A binder for this site on the DUF3024 domain-containing protein from Burkholderiales had to cover a chemically mixed surface, where acidic side chains on a helix and on exposed strands lay among hydrophobic patches. Covering the greasy parts risked cutting the charged ones off from water without giving them a partner. The binder was a nanobody, numbered here sequentially along its chain, as is the target. All structures were modelled, and every effect on binding was a computed judgement of the predicted interface rather than a measurement.

Target: MALSIEDIGEIDQVVGDWCLARVPAHLKQSVDYDYEIDGQAVTILEVRPAWRGTPGEVTRQPIARFRFVKVTGFWKIFWMRASGKWHAYEPMFEVNDLVDALDVIESDHYGCFFG

Starting nanobody: QVQLVESGGGLVQAGGSLRLSCAASGSVSSISPAGWYRQAPGKQRELVAVIFANGAGYYADSVEGRSTISSDNAKNTVYLQLSSLKPEDTAVYYCNARAKPADSIISFENYWGQGTQVTVSS

Co-folded model of the target and the binder:
């Protein structure tokens, strides 16, 4: 059950543009954001320079995951606990679209996504 | 300055094949995701295919089964192989990609190419 090309286009437009705009240009040498798609899930990644790596090496820390439910057209929201495992974001587990999903993680009162 | 340059378009007979190339010029260390859009006269631009850094490719229904998107990361180039071409594939094909300039440690920027014309005659 794969995402359609229309879904991929929406993800790149909504999530991709969010990643590009999140960090002001003058701070992007210290932190930025990217996304990945795997099956029906979109994962937001925090990207930072690696402390002990070759110049240009980065770390890519997963911070949020949105899973598409094809039957409903809705998105489920997950966060990563210290264990490295994904858990449902119980305060707002399901939203209608990716714009709402991004608003949820930005408004996070519990500190689940940006640590 | 990074630029995306498309090539490989042209006039082809129905049933034929073309390989489109999108090369990132300038000081670029990586590109991903990269994709191909097309726009026929009087129509909206539509996503045709996209490829991610992990090699996963996704295709519009209209070209699935007769197209392959691929990348050569050493050359920062993305390819779209189109086969069994139909007159309705006639369009300007645009490359879109996020690219990491070589002087950037972590950040990508979004780029569009100028487009390459594909014309499929019956």
């Amino acid at each position: 059950m794969a995402l359609s090309i229309e879904d991929i286009g929406e993800i790149d437009q909504v999530v991709g543009d969010w990643c590009l705009a999140r960090v002001p240009a003058h701070l992007k040498q210290s932190v930025d954001y990217d996304y990945e798609i795997d099956g029906q899930a979109v994962t937001i990644l925090e990207v930072r320079p690696a402390w002990r790596g070759t110049p240009g090496e980065v770390t890519r820390q997963p911070i949020a995951r949105f899973r598409f439910v094809k039957v409903t057209g809705f998105w489920k929201i997950f966060w990563m606990r210290a264990s490295g495992k994904w858990h449902a974001y119980e305060p707002m587990f399901e939203v209608n679209d990716l714009v709402d999903a991004l608003d949820v993680i930005e408004s996070d009162h519990y500190g689940c996504f940006f640590g | 300055q990074v630029q995306l340059v498309e090539s490989g378009g042209g006039l082809v007979q129905a049933g034929g094949s073309l390989r489109l190339s999108c090369a990132a010029s300038g000081s670029v260390s990586s590109i991903s995701p990269a994709g191909w859009y097309r726009q026929a006269p009087g129509k909206q631009r539509e996503l045709v295919a996209v490829i991610f850094a992990n090699g996963a490719g996704y295709y519009a229904d209209s070209v699935e089964g007769r197209s392959t998107i691929s990348s050569d990361n050493a050359k920062n180039t993305v390819y779209l192989q189109l086969s069994s071409l139909k007159p309705e594939d006639t369009a300007v094909y645009y490359c879109n990609a996020r690219a990491k300039p070589a002087d950037s440690i972590i950040s990508f920027e979004n780029y569009w190419g100028q487009g390459t014309q594909v014309t499929v005659s019956s």

In the starting model, the binder's framework L47 and CDR2 residues F52 and Y58 lay against a patch formed by target I5, I8, Y35 and I37. In CDR3, R98 paired with target D12 and D17, while I106 rested among target residues 28–31 and 47–49. Each round mutated the running best, at first this starting nanobody, and was compared with it.

Round 1 made P33K+I106P, a predicted gain. In CDR1, P33 had only grazed the target, whereas lysine formed a salt bridge with target D12. In CDR3, proline kept contact with target Q29, V31 and V47–P49 but gave up K28, S30 and V58. Binder S32 and N54 also gained hydrogen bonds to target D34 and the I37 backbone. Charge pairing and a stiffer loop were both plausible causes, and the two mutations were carried forward together.

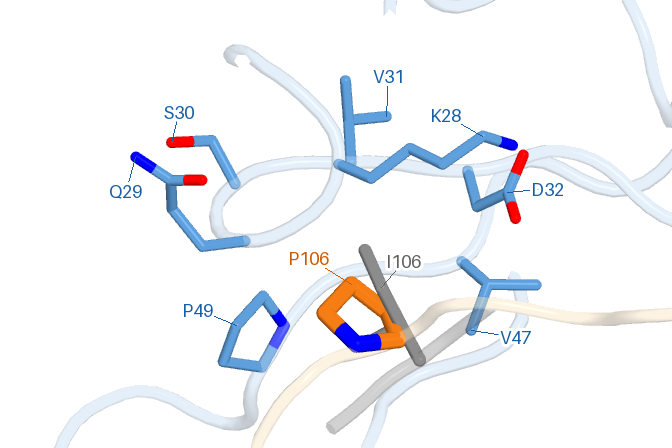
I106P with target K28–D32, V47 and P49, showing the old side chain in gray, the new one in orange and the target's residues in blue. Only one of the repeated predictions is pictured each time, with dashes for its possible hydrogen bonds; the text follows the consensus of the predictions, so the two can differ.

In round 2, K33A+Y58F+S104D+E109G was predicted to be harmful. Alanine removed the salt bridge to target D12, and phenylalanine, lacking tyrosine's hydroxyl, lost the hydrogen bond to the target G39 backbone while adding contact with target A2 and L3. CDR3 positions 104 and 109 went from marginal contact to nothing lasting. The lost polar bonds may have been responsible, but no mutation was isolated and none was kept.

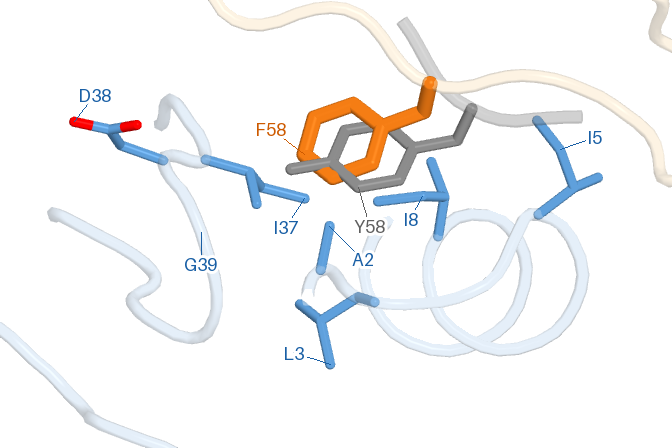
Y58F with target A2, L3, I5, I8 and I37–G39.

K100L, in round 3, was predicted to be helpful and joined the running best. Both side chains at this CDR3 position lay against target V58, and leucine was probably a better neighbor for valine than a charged lysine. Nearby, binder I105 shifted from target Q29 to G56, and binder P106 picked up target S30.

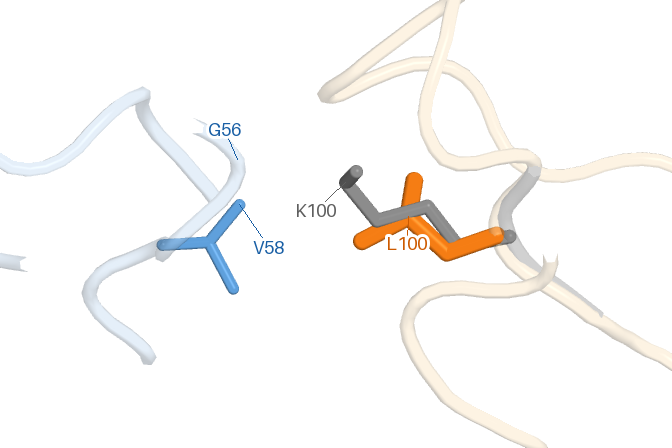
K100L with target G56 and V58.

Round 4 brought a predicted gain with F108L, which was retained. Leucine preserved this CDR3 position's backbone hydrogen bond to target D32 and its packing on D34, but dropped the ring's packing on D32 and V47. The contacts, which only thinned, did not explain the gain.

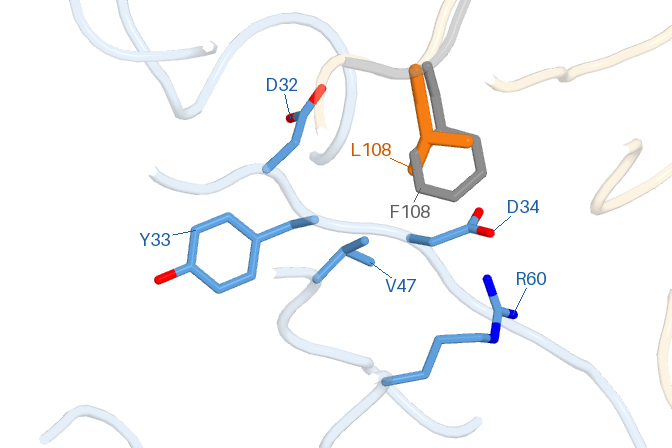
F108L with target D32–D34, V47 and R60.

S107A was predicted to be harmless in round 5. Alanine sat against target K28 just as serine had, suggesting that the hydroxyl contributed little at this stage. The running best kept serine.

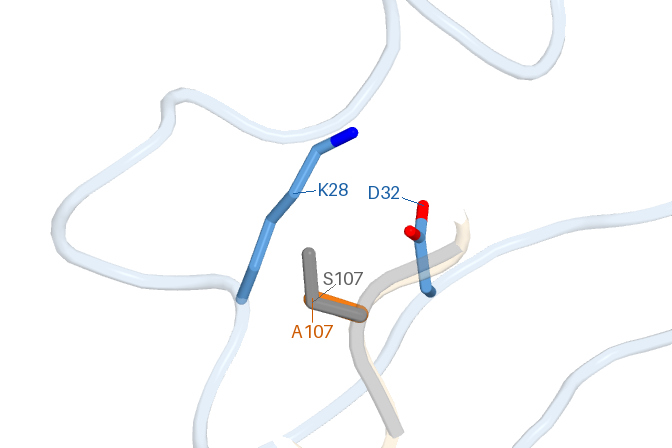
S107A with target K28 and D32.

Round 6 tried A53S in CDR2, with no predicted change. Alanine had made no lasting contact, and serine only brushed target E36 and R60. A hydroxyl could suit those charged groups, but it formed no steady bond here and was not adopted.

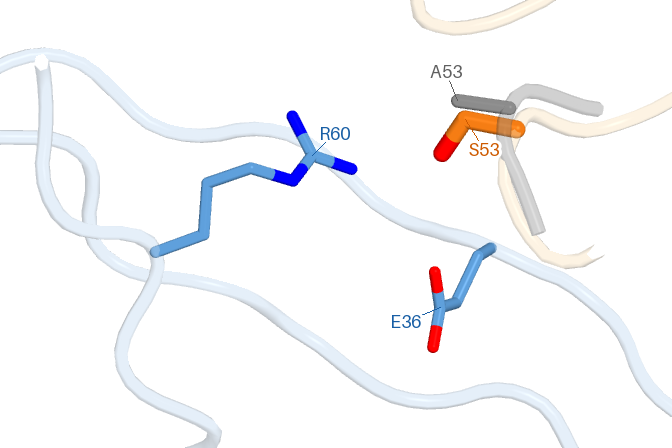
A53S with target E36 and R60.

For round 7, K33P+Y58F+P106V+L108F gave a large predicted loss and was discarded. The salt bridge to target D12 and the hydrogen bond to target G39 both disappeared, and binder S32 let go of target D34. Valine kept proline's contacts and added target D32, while phenylalanine regained packing on D32 and V47. That extra packing evidently did not compensate, although the blame could not be divided among the mutations.

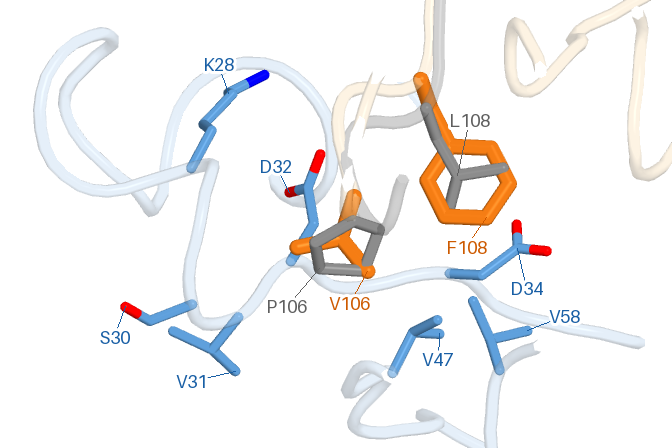
P106V+L108F with target K28, S30–D32, D34, V47 and V58.

I105Y+L108H, in round 8, was predicted to be harmful. Tyrosine kept target P49 and V58 but exchanged G56 for Q29, and histidine added a hydrogen bond to target D32 and contact with V47. Between them, binder P106 and S107 lost touch with target S30 and K28, respectively. One or both rings may have unsettled the loop, and the running best stood.

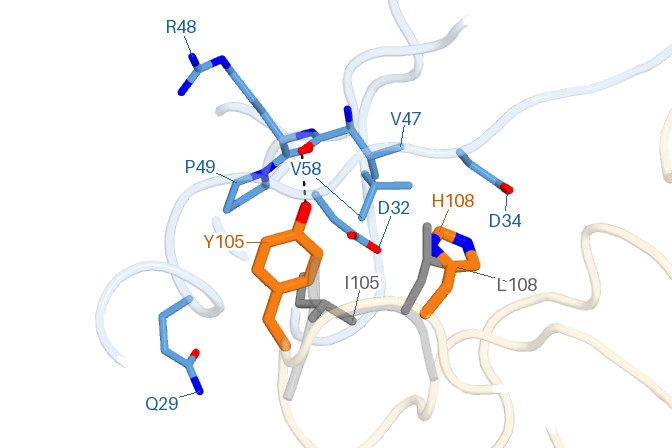
I105Y+L108H with target Q29, D32, D34, V47–P49 and V58.

Round 9 tested S107T, a predicted loss that was not kept. Threonine still touched target K28, but binder I105 came off target V58 and binder P106 off target R48. The added methyl group seemed to displace the neighboring part of CDR3.

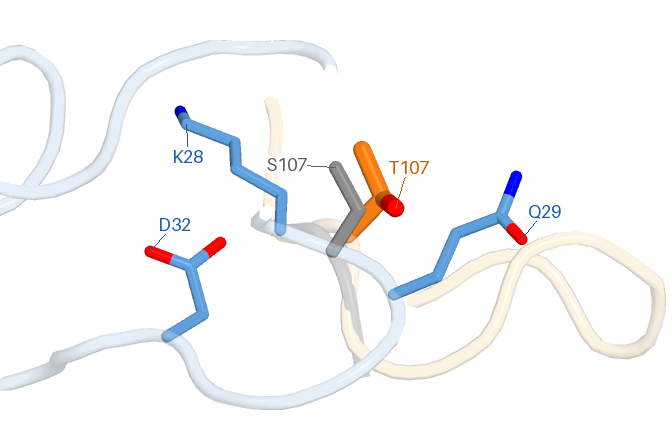
S107T with target K28, Q29 and D32.

In round 10, F52W was predicted to be harmless. Tryptophan covered target Y35, E36 and I37 as phenylalanine had, and also reached I8. The patch apparently had room for a larger aromatic group without rewarding it, so phenylalanine stayed.

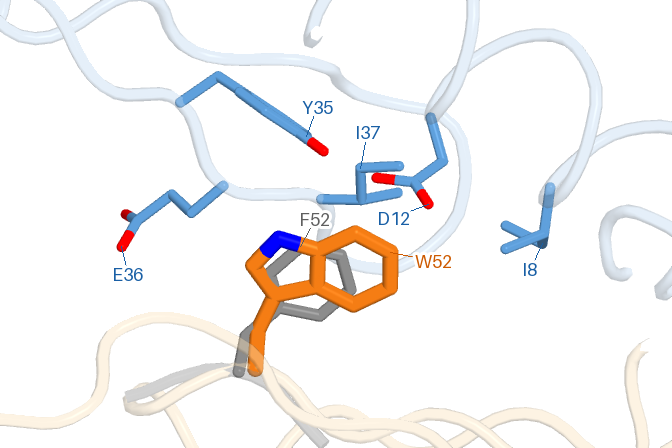
F52W with target I8, D12 and Y35–I37.

Round 11 combined A53S+A99V+S107A+N110L for a predicted gain, and all four entered the running best. S53 now hydrogen-bonded to target E36 and R60, and A107 remained against target K28. In CDR3, leucine at 110 settled onto target L20, which asparagine had only skimmed, while position 99 had no lasting target contact before or after. Since A53S and S107A had each been neutral alone, the new hydrophobic contact was an attractive explanation, but an indirect effect of V99 or of the combination was also possible.

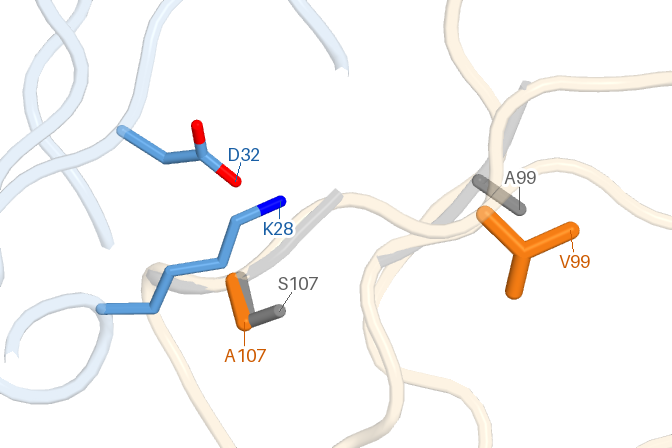
S107A+A99V with target K28 and D32.

A107L was predicted to be harmful in round 12, and alanine stayed. Leucine maintained the contact with target K28, but binder I105 lost its hold on target P49, G56 and V58. As with threonine, a side chain larger than serine appeared to disturb packing further along the loop.

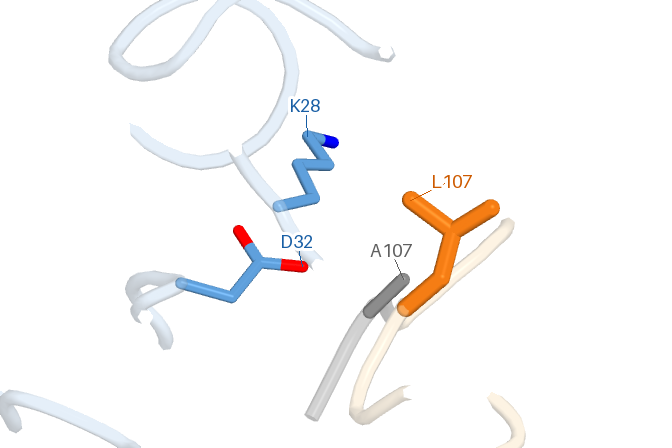
A107L with target K28 and D32.

Round 13 made P106N, a large predicted loss. Asparagine retained most of proline's packing and formed hydrogen bonds to the backbone of target K28, V31 and V47, yet binder I105 slipped off target G56 and V58. The new bonds presumably could not repay the cost of burying an amide or of losing proline's rigidity. Proline remained.

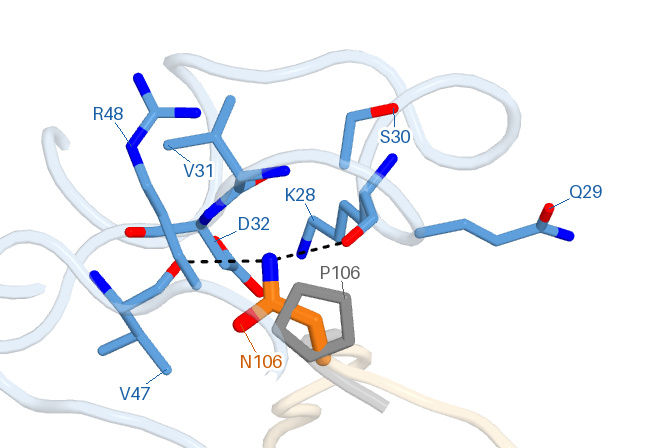
P106N with target K28–D32, V47 and R48.

R98N, in round 14, was predicted to be harmless. Arginine had by then been packing on target L20 and pairing with D34, and the shorter, neutral asparagine hardly reached either. That salt bridge therefore seemed dispensable, though the running best kept arginine.

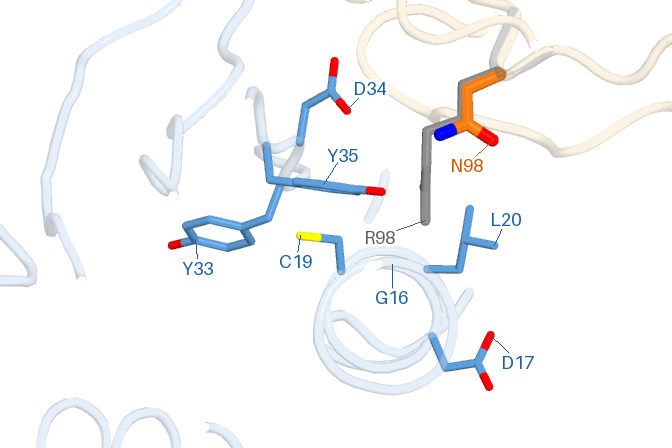
R98N with target G16, D17, C19, L20 and Y33–Y35.

In round 15, F52R+P106I was predicted to be very harmful and was dropped. Arginine abandoned the packing on target I8 and Y35–I37 to pair with D12. Binder K33 lost that partner and moved to target D34, close to the like charge of target R60. Isoleucine added contact with target K28 and V58. The uncovered hydrophobic patch and competition for D12 were likely costs, but could not be separated from the removal of proline.

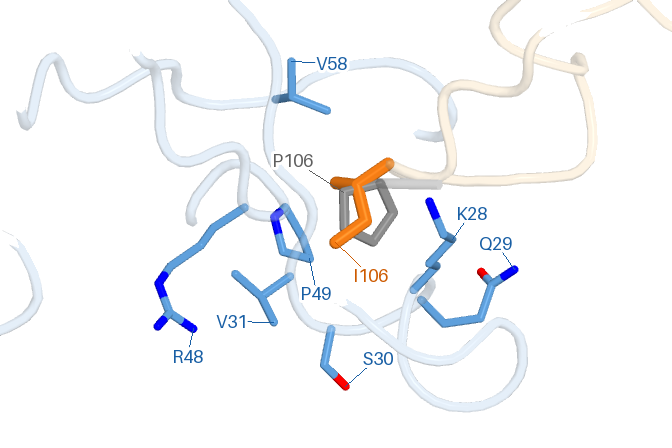
P106I with target K28–V31, R48, P49 and V58.

Round 16 tried L108Y, with no predicted change. Tyrosine kept the backbone bond to target D32 and the packing on D34, adding contact with V47 and a hydrogen bond to R60. That bond may have offset whatever had put phenylalanine behind leucine. The running best was left as it was.

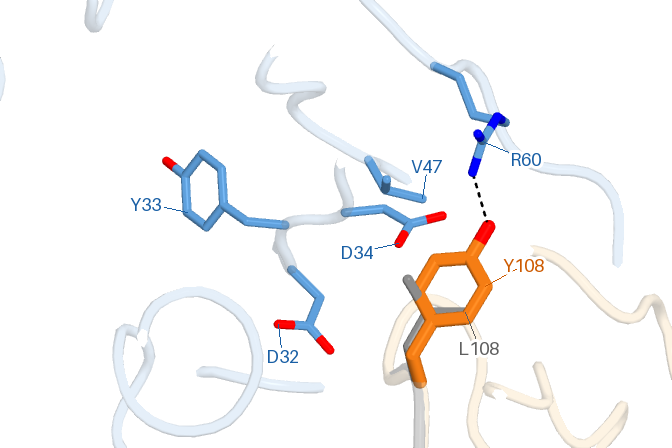
L108Y with target D32–D34, V47 and R60.

P106Y+L108N produced a large predicted loss in round 17 and was not kept. Tyrosine lost all of proline's packing and only grazed target K28 and D32, suggesting that it was too bulky for the hollow. Asparagine bonded to target D34 and the Y33 backbone, but the position's backbone bond to D32 was gone. CDR3 appeared to have shifted, and either mutation could have contributed.

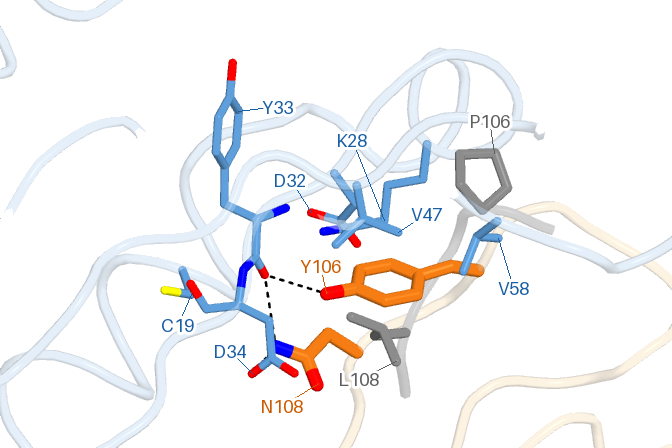
P106Y+L108N with target C19, K28, D32–D34, V47 and V58.

The best design overall came from round 11 and carried P33K+A53S+A99V+K100L+I106P+S107A+F108L+N110L. It showed a large predicted gain over the start, and its interface was modelled with confidence.

Final nanobody: QVQLVESGGGLVQAGGSLRLSCAASGSVSSISKAGWYRQAPGKQRELVAVIFSNGAGYYADSVEGRSTISSDNAKNTVYLQLSSLKPEDTAVYYCNARVLPADSIPALELYWGQGTQVTVSS

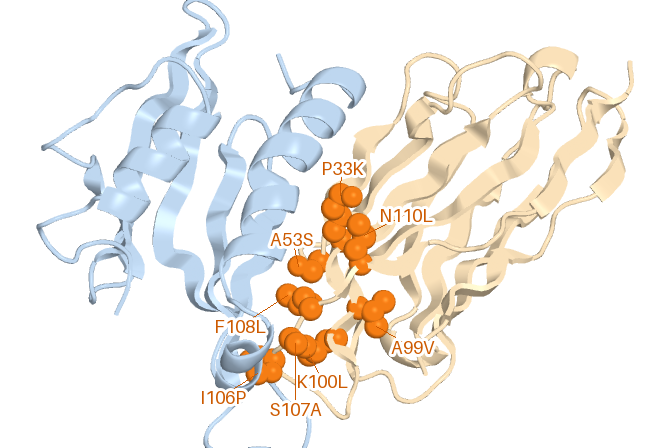
The final complex, with the target in pale blue, the binder in pale orange and side chains that differ from the start as orange spheres.

The predictions favored a CDR3 with a compact, rigid residue at its center. Binder P106 fitted among target Q29–V31 and V47–P49, and every design that replaced it suffered a large predicted loss, although only asparagine was tested alone. Position 107 did best with alanine or serine. Leucine suited position 108, with tyrosine an equal alternative, and the backbone there bonded to target D32. Aliphatic side chains at binder 100 and 105 covered target V58, and L110, never tested alone, covered target L20.

Outside CDR3, the favored designs placed an aromatic residue at binder 52 over target Y35–I37, kept Y58's hydroxyl for the target G39 backbone, and paired K33 with target D12, though the last two were judged only in combinations. The predictions argued against a side chain larger than serine at 107, a polar or bulky one at 106, and probably a charge at 52 or 100. Additional contacts were no reliable guide to a predicted gain, particularly when they came with a loosening of the binder's I105 and P106.